Scientist: The target is small ribosomal subunit protein bS6, from Chloroflexota.

Target sequence: MHSKPGGQCGGQFSLERTLSATGGDLAISLRDYELVVILNPEIGDDLVGESLDRLQQTIATRGGEVVESNPWGRRRLAYPISRHLEGNYVVSQIKLDPGQVPGLESSLRISEDVIRHLIIRTDQ

Starting minibinder: NRMIIAVKAFIKILEEYPPGSGRVDIVLGYVDEYMDEEDREEHRNSKDPHKTGLRLFKKLLKELEAQ

Colleague: All structures and effects on binding here are computed, not measured.

Scientist: The first round makes M3K, A6K and K12E in the binder's helix 1. What happens?

Colleague: The design ranks better and becomes the running best. Unlike alanine, Lys6 reaches the target, forming a salt bridge with its Glu34 and touching its Thr122. Positions 3 and 12 make no lasting contact before or after, so Lys6 is the likeliest contributor, though it isn't tested alone.

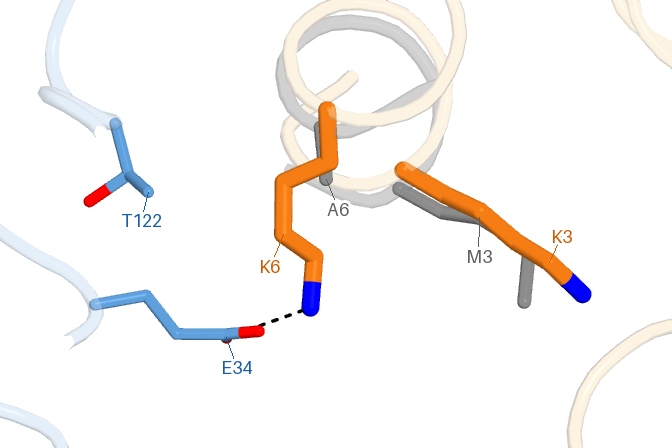
A6K and M3K with target Glu34 and Thr122; old side chains are gray, new ones orange and target residues blue. Only one of the repeated predictions is pictured each time, with dashes for its possible hydrogen bonds; the text follows the consensus of the predictions, so the two can differ.

Scientist: Building on that, what about I26Y in helix 2?

Colleague: It ranks far worse. Binder Ile26 nestles against target Val36, Ile38, Arg116, His117 and Leu118. With tyrosine, the binder cannot be placed reliably, perhaps because the large ring doesn't fit this mostly hydrophobic patch.

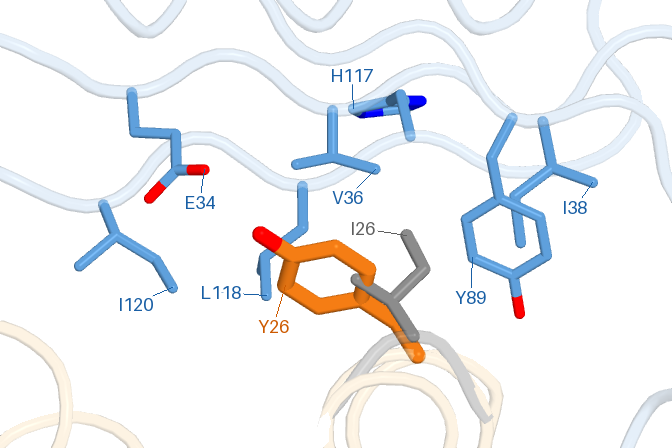
I26Y with target Val36, Ile38 and Leu118.

Scientist: And R23Y, D25N and I26Q together, all in helix 2?

Colleague: They come out far behind, with no dependable binding arrangement. Besides Ile26's contacts, they put at risk Arg23's contact with target Leu118 and Asp25's backbone hydrogen bond to target Tyr89. Polar glutamine may suit the hydrophobic patch poorly, but the effects can't be separated.

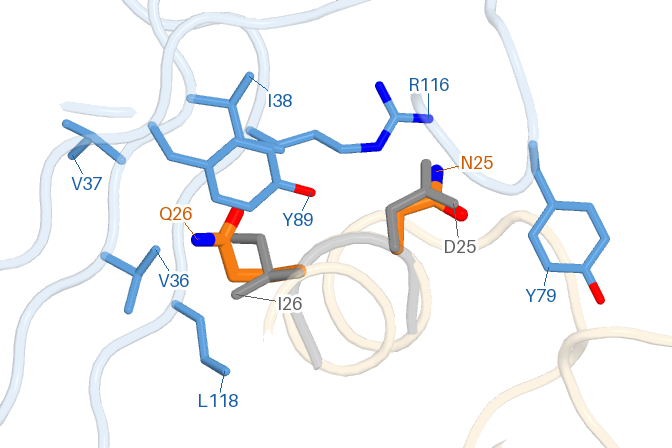
I26Q and D25N, overlaid on the earlier pose, with target Val36, Tyr89 and Arg116.

Scientist: How do R2I in helix 1 and Y30D in helix 2 fare?

Colleague: Predicted affinity falls sharply. Binder Arg2 touches target Thr122, while binder Tyr30 hydrogen-bonds to target Glu34 and lies against Val36 and Trp72. The variant's placement is uncertain, but aspartate could lose that packing and repel Glu34.

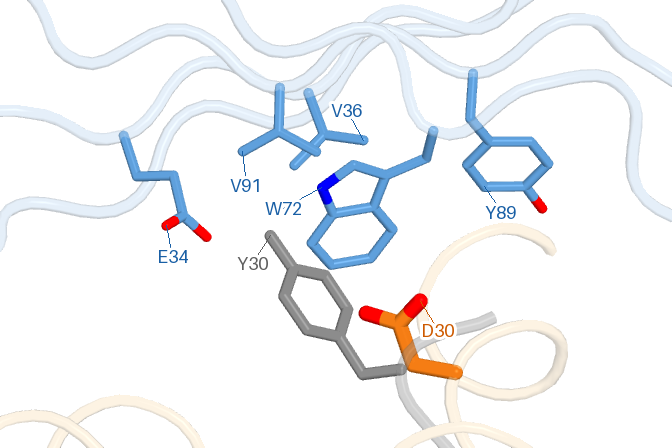
Y30D with target Glu34, Val36 and Trp72.

Scientist: What about K6A with Y30K?

Colleague: The pair ranks far worse, and no convincing complex emerges. Alanine cannot keep the salt bridge to target Glu34, and lysine at position 30 probably substitutes poorly for a flat ring.

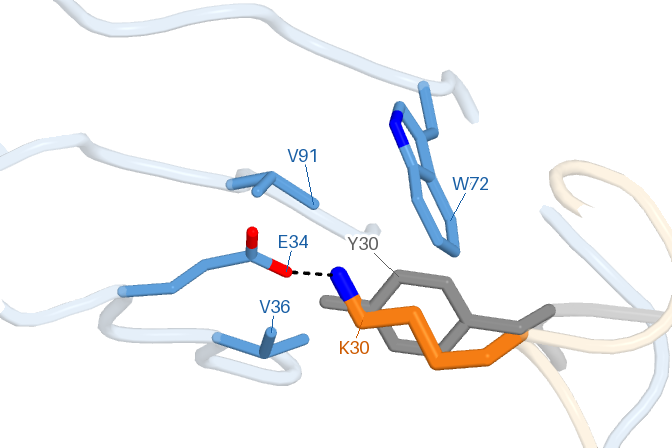
Y30K with target Glu34, Val36 and Trp72.

Scientist: And R2T alone?

Colleague: Predicted affinity is about unchanged, so Arg2 stays. Either side chain touches target Thr122, suggesting that arginine's length and charge are dispensable here.

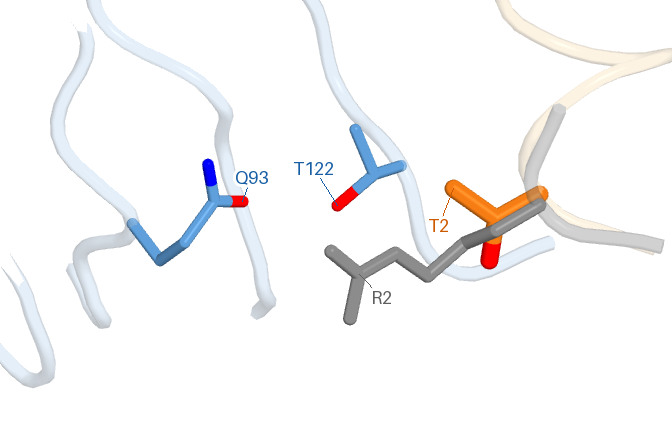
R2T with target Gln93 and Thr122.

Scientist: What does I26L do?

Colleague: It is predicted to bind more weakly. Leucine meets the same target residues as isoleucine, so those contacts don't explain the drop. Moving the side chain's branch outward may loosen the fit.

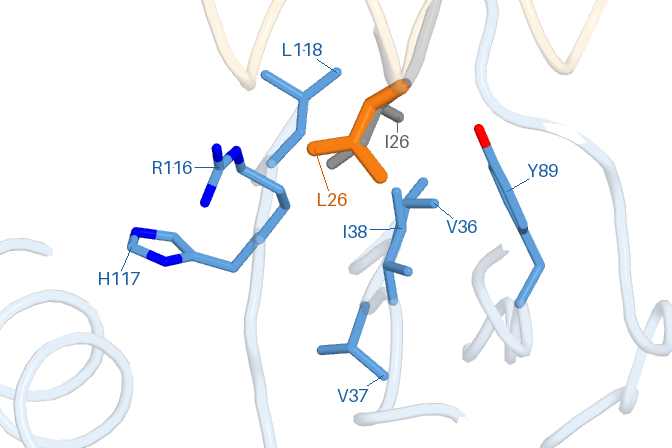
I26L with target Val36, Ile38 and Leu118.

Scientist: How about F10Y in helix 1?

Colleague: It comes out far behind. Binder Phe10 rests on target Ile120, whereas the tyrosine variant has no trustworthy placement. The added hydroxyl may be costly to bury in hydrophobic surroundings.

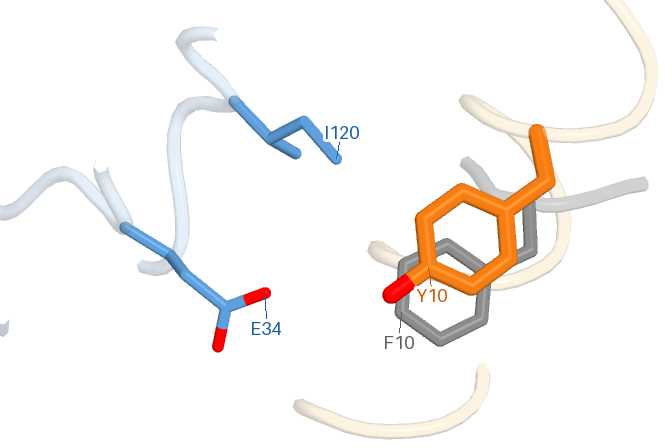
F10Y with target Glu34 and Ile120.

Scientist: And H43F in helix 3?

Colleague: Predicted affinity rises greatly, making this the running best. Histidine has no lasting target contact, but Phe43 meets Ala78 in a target loop. Binder Asp25 also gains contact with target Ile81, and binder Ile26 with target Val37. A larger, less polar ring may help seat the binder as a whole.

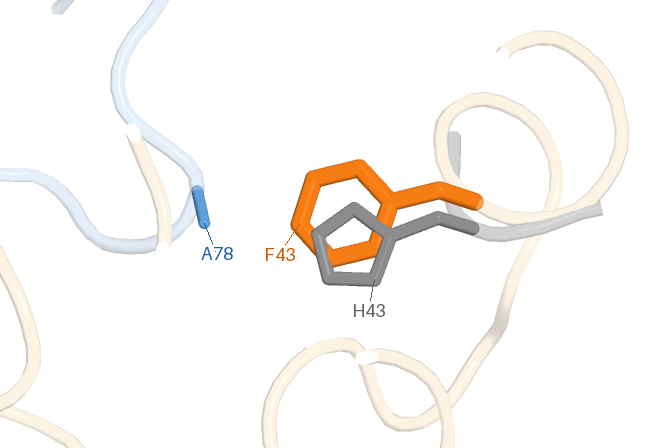
H43F with target Ala78.

Scientist: From there, what do I26V, L28Y and G29L do in helix 2?

Colleague: The design ranks far worse. The shorter Val26 loses target Val37 and Ile38, and Tyr28 loses target Ala78. Leu29 reaches target Ile38 and Tyr89, but binder Asp25's backbone hydrogen bond to Tyr89 disappears. Bulk in place of glycine may shift the helix, though any of these mutations could be responsible.

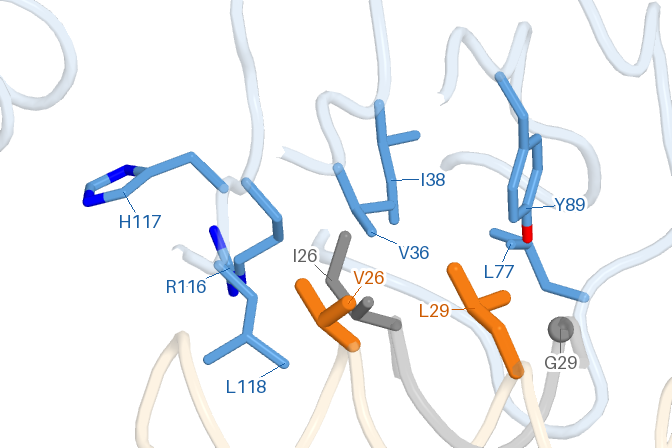
I26V and G29L with target Val36, Ile38 and Tyr89.

Scientist: What about S21N in a loop and K59R in helix 4?

Colleague: They come out ahead and join the running best. Ser21 only grazes target Arg116, neither new residue makes lasting target contact, and binder Arg2 loses a hydrogen bond to target Thr122. The contacts don't explain this gain.

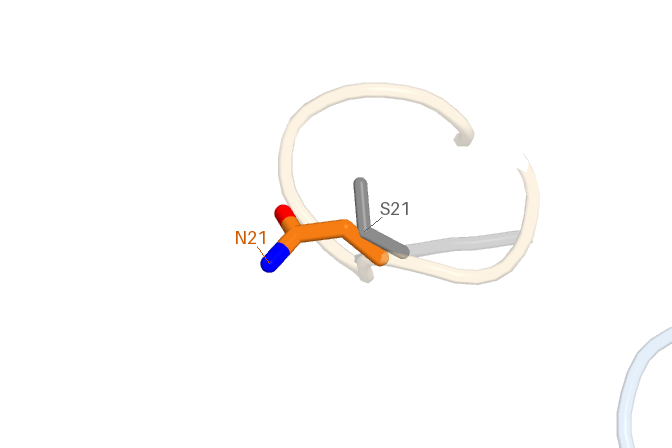
S21N, with no target residue near enough to draw.

Scientist: How does A9I in helix 1 fare with I26T and Y30F?

Colleague: Predicted affinity falls steeply. Ile9 makes fuller contact with target Ile120, but the smaller, polar Thr26 retains only target Val36 and Leu118. Phe30 keeps the ring's packing while lacking the hydroxyl that bonds to target Glu34. Those losses plausibly outweigh the gain.

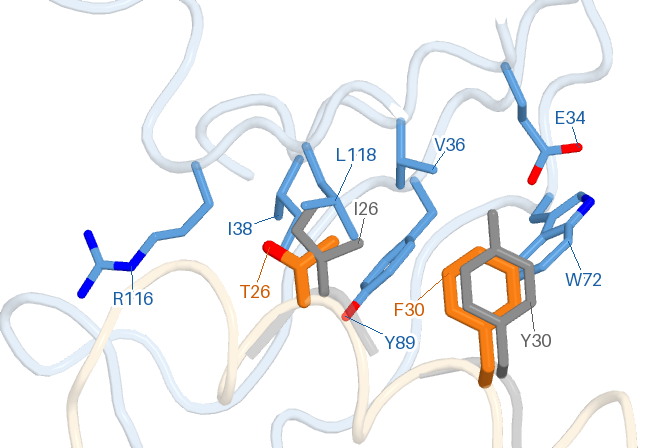
I26T and Y30F with target Glu34, Val36, Trp72 and Leu118.

Scientist: And I26P?

Colleague: It ranks far worse. Proline loses target Val37 and His117, binder Asp25 loses its salt bridge to target Arg116, and binder Phe43 leaves target Ala78. Proline's constrained backbone may distort helix 2 and spread the disruption.

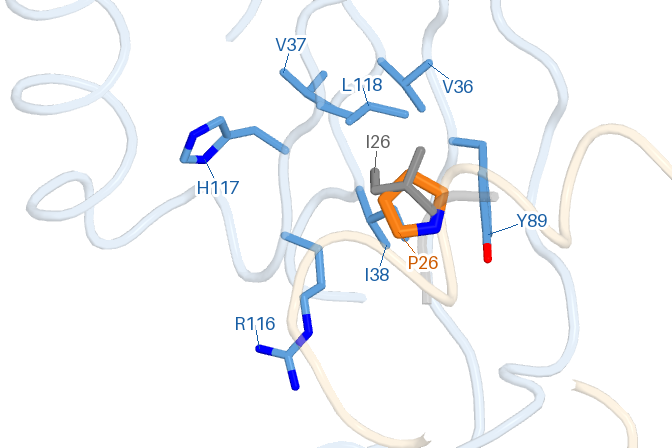
I26P with target Val36, Ile38 and Arg116.

Scientist: What happens with F43Y?

Colleague: It ranks about level, and Phe43 stays. Tyrosine only brushes target Ala78, so the benefit at this position may owe more to the six-membered aromatic ring than to that particular contact.

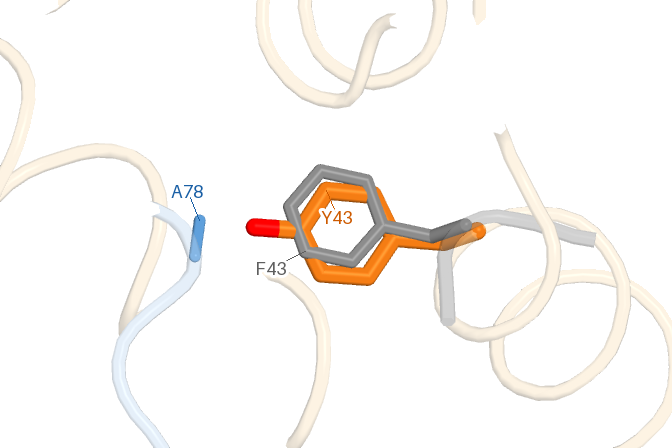
F43Y with target Ala78.

Scientist: How about D25Q, I26M and Y30L?

Colleague: That design is predicted to bind much more weakly. Neutral Gln25 hydrogen-bonds to target Tyr79's backbone but gives up the Arg116 salt bridge and the bond to Tyr89. Leu30 loses target Glu34 and Val36 while gaining Tyr89. Met26 keeps isoleucine's partners. The lost polar pairings may matter, but this round can't assign blame.

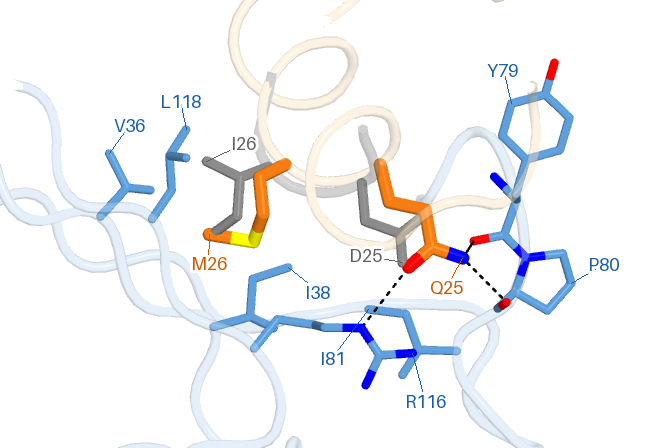
I26M and D25Q with target Val36, Tyr79, Ile81 and Arg116.

Scientist: And I5H and K6Q in helix 1, with Y30L?

Colleague: They come out far behind. His5 bonds to target Gln124's backbone but leaves Thr122. Gln6 reduces the salt bridge with target Glu34 to a hydrogen bond, and Leu30 again loses Glu34 and Val36. A poorer hold on Glu34 may contribute.

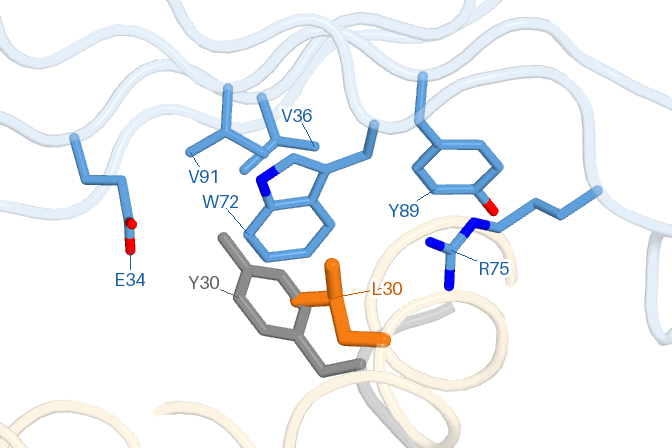
Y30L with target Glu34, Val36, Trp72 and Tyr89.

Scientist: What does I26M do alone?

Colleague: Predicted affinity falls sharply, so it could account for much of the earlier drop with D25Q and Y30L. Methionine touches the same target residues, although binder Asp25 loses its backbone bond to target Tyr89. A flexible, unbranched chain probably fits less snugly than isoleucine.

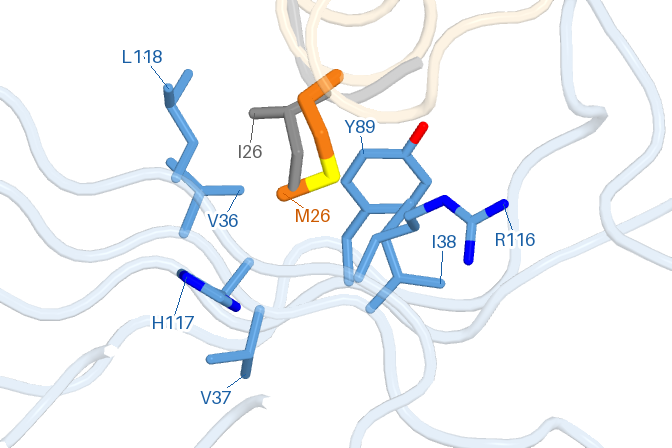
I26M with target Val36, Ile38, Tyr89 and Leu118.

Scientist: And I26M with E33K in helix 2 and H50S in helix 4?

Colleague: The combination ranks far worse. Lys33 replaces a salt bridge to target Arg75 with a positive charge beside it, while Ser50 preserves histidine's contacts with target Tyr79. Repulsion may hurt, but I26M already causes a large drop alone.

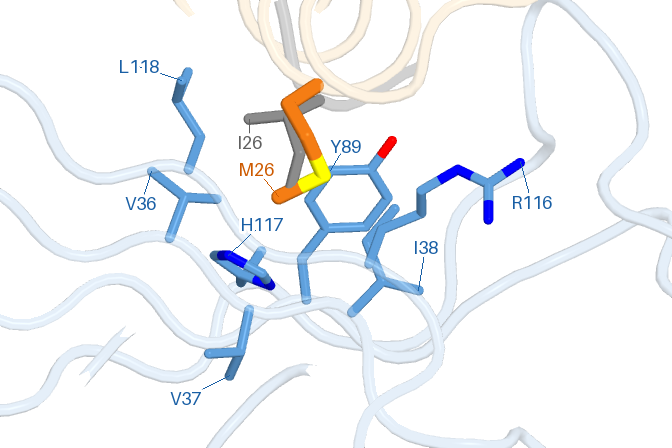
I26M with target Val36, Ile38, Arg116 and Leu118.

Scientist: Which design is best overall?

Colleague: The one carrying M3K, A6K, K12E, S21N, H43F and K59R. It ranks far better than the start, and its interface is predicted with confidence.

Final sequence: NRKIIKVKAFIEILEEYPPGNGRVDIVLGYVDEYMDEEDREEFRNSKDPHKTGLRLFKRLLKELEAQ

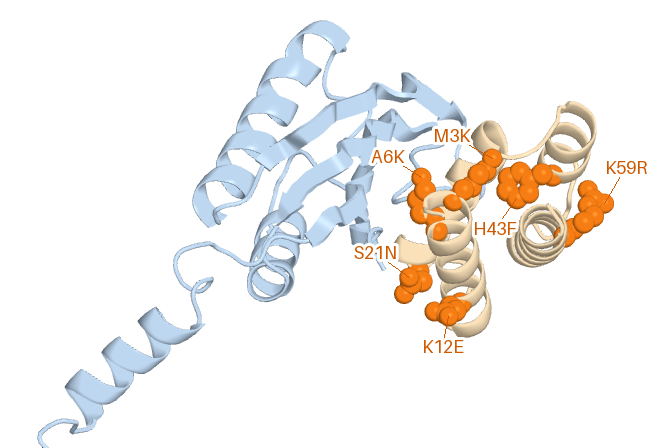
The final complex, with the target pale blue, the binder pale orange and side chains changed from the start as orange spheres.

Scientist: So what does this target want from a binder?

Colleague: The predictions favor closely fitted hydrophobic side chains on the target's strands. The clearest case is binder Ile26, against target Val36, Ile38 and Leu118, where even leucine and methionine rank worse. They also favor phenylalanine at binder position 10, against target Ile120, and phenylalanine or tyrosine at 43, near target Ala78.

Around that core, the favored design pairs binder Lys6 and Tyr30 with target Glu34, binder Asp25 with target Arg116, and binder Glu33 with target Arg75, though support for these comes only from combined mutations. Binder position 2 tolerates threonine. The predictions argue against replacing Ile26 or adding a hydroxyl to Phe10 and, less certainly, against replacing Tyr30, crowding Gly29 or breaking those charge pairs.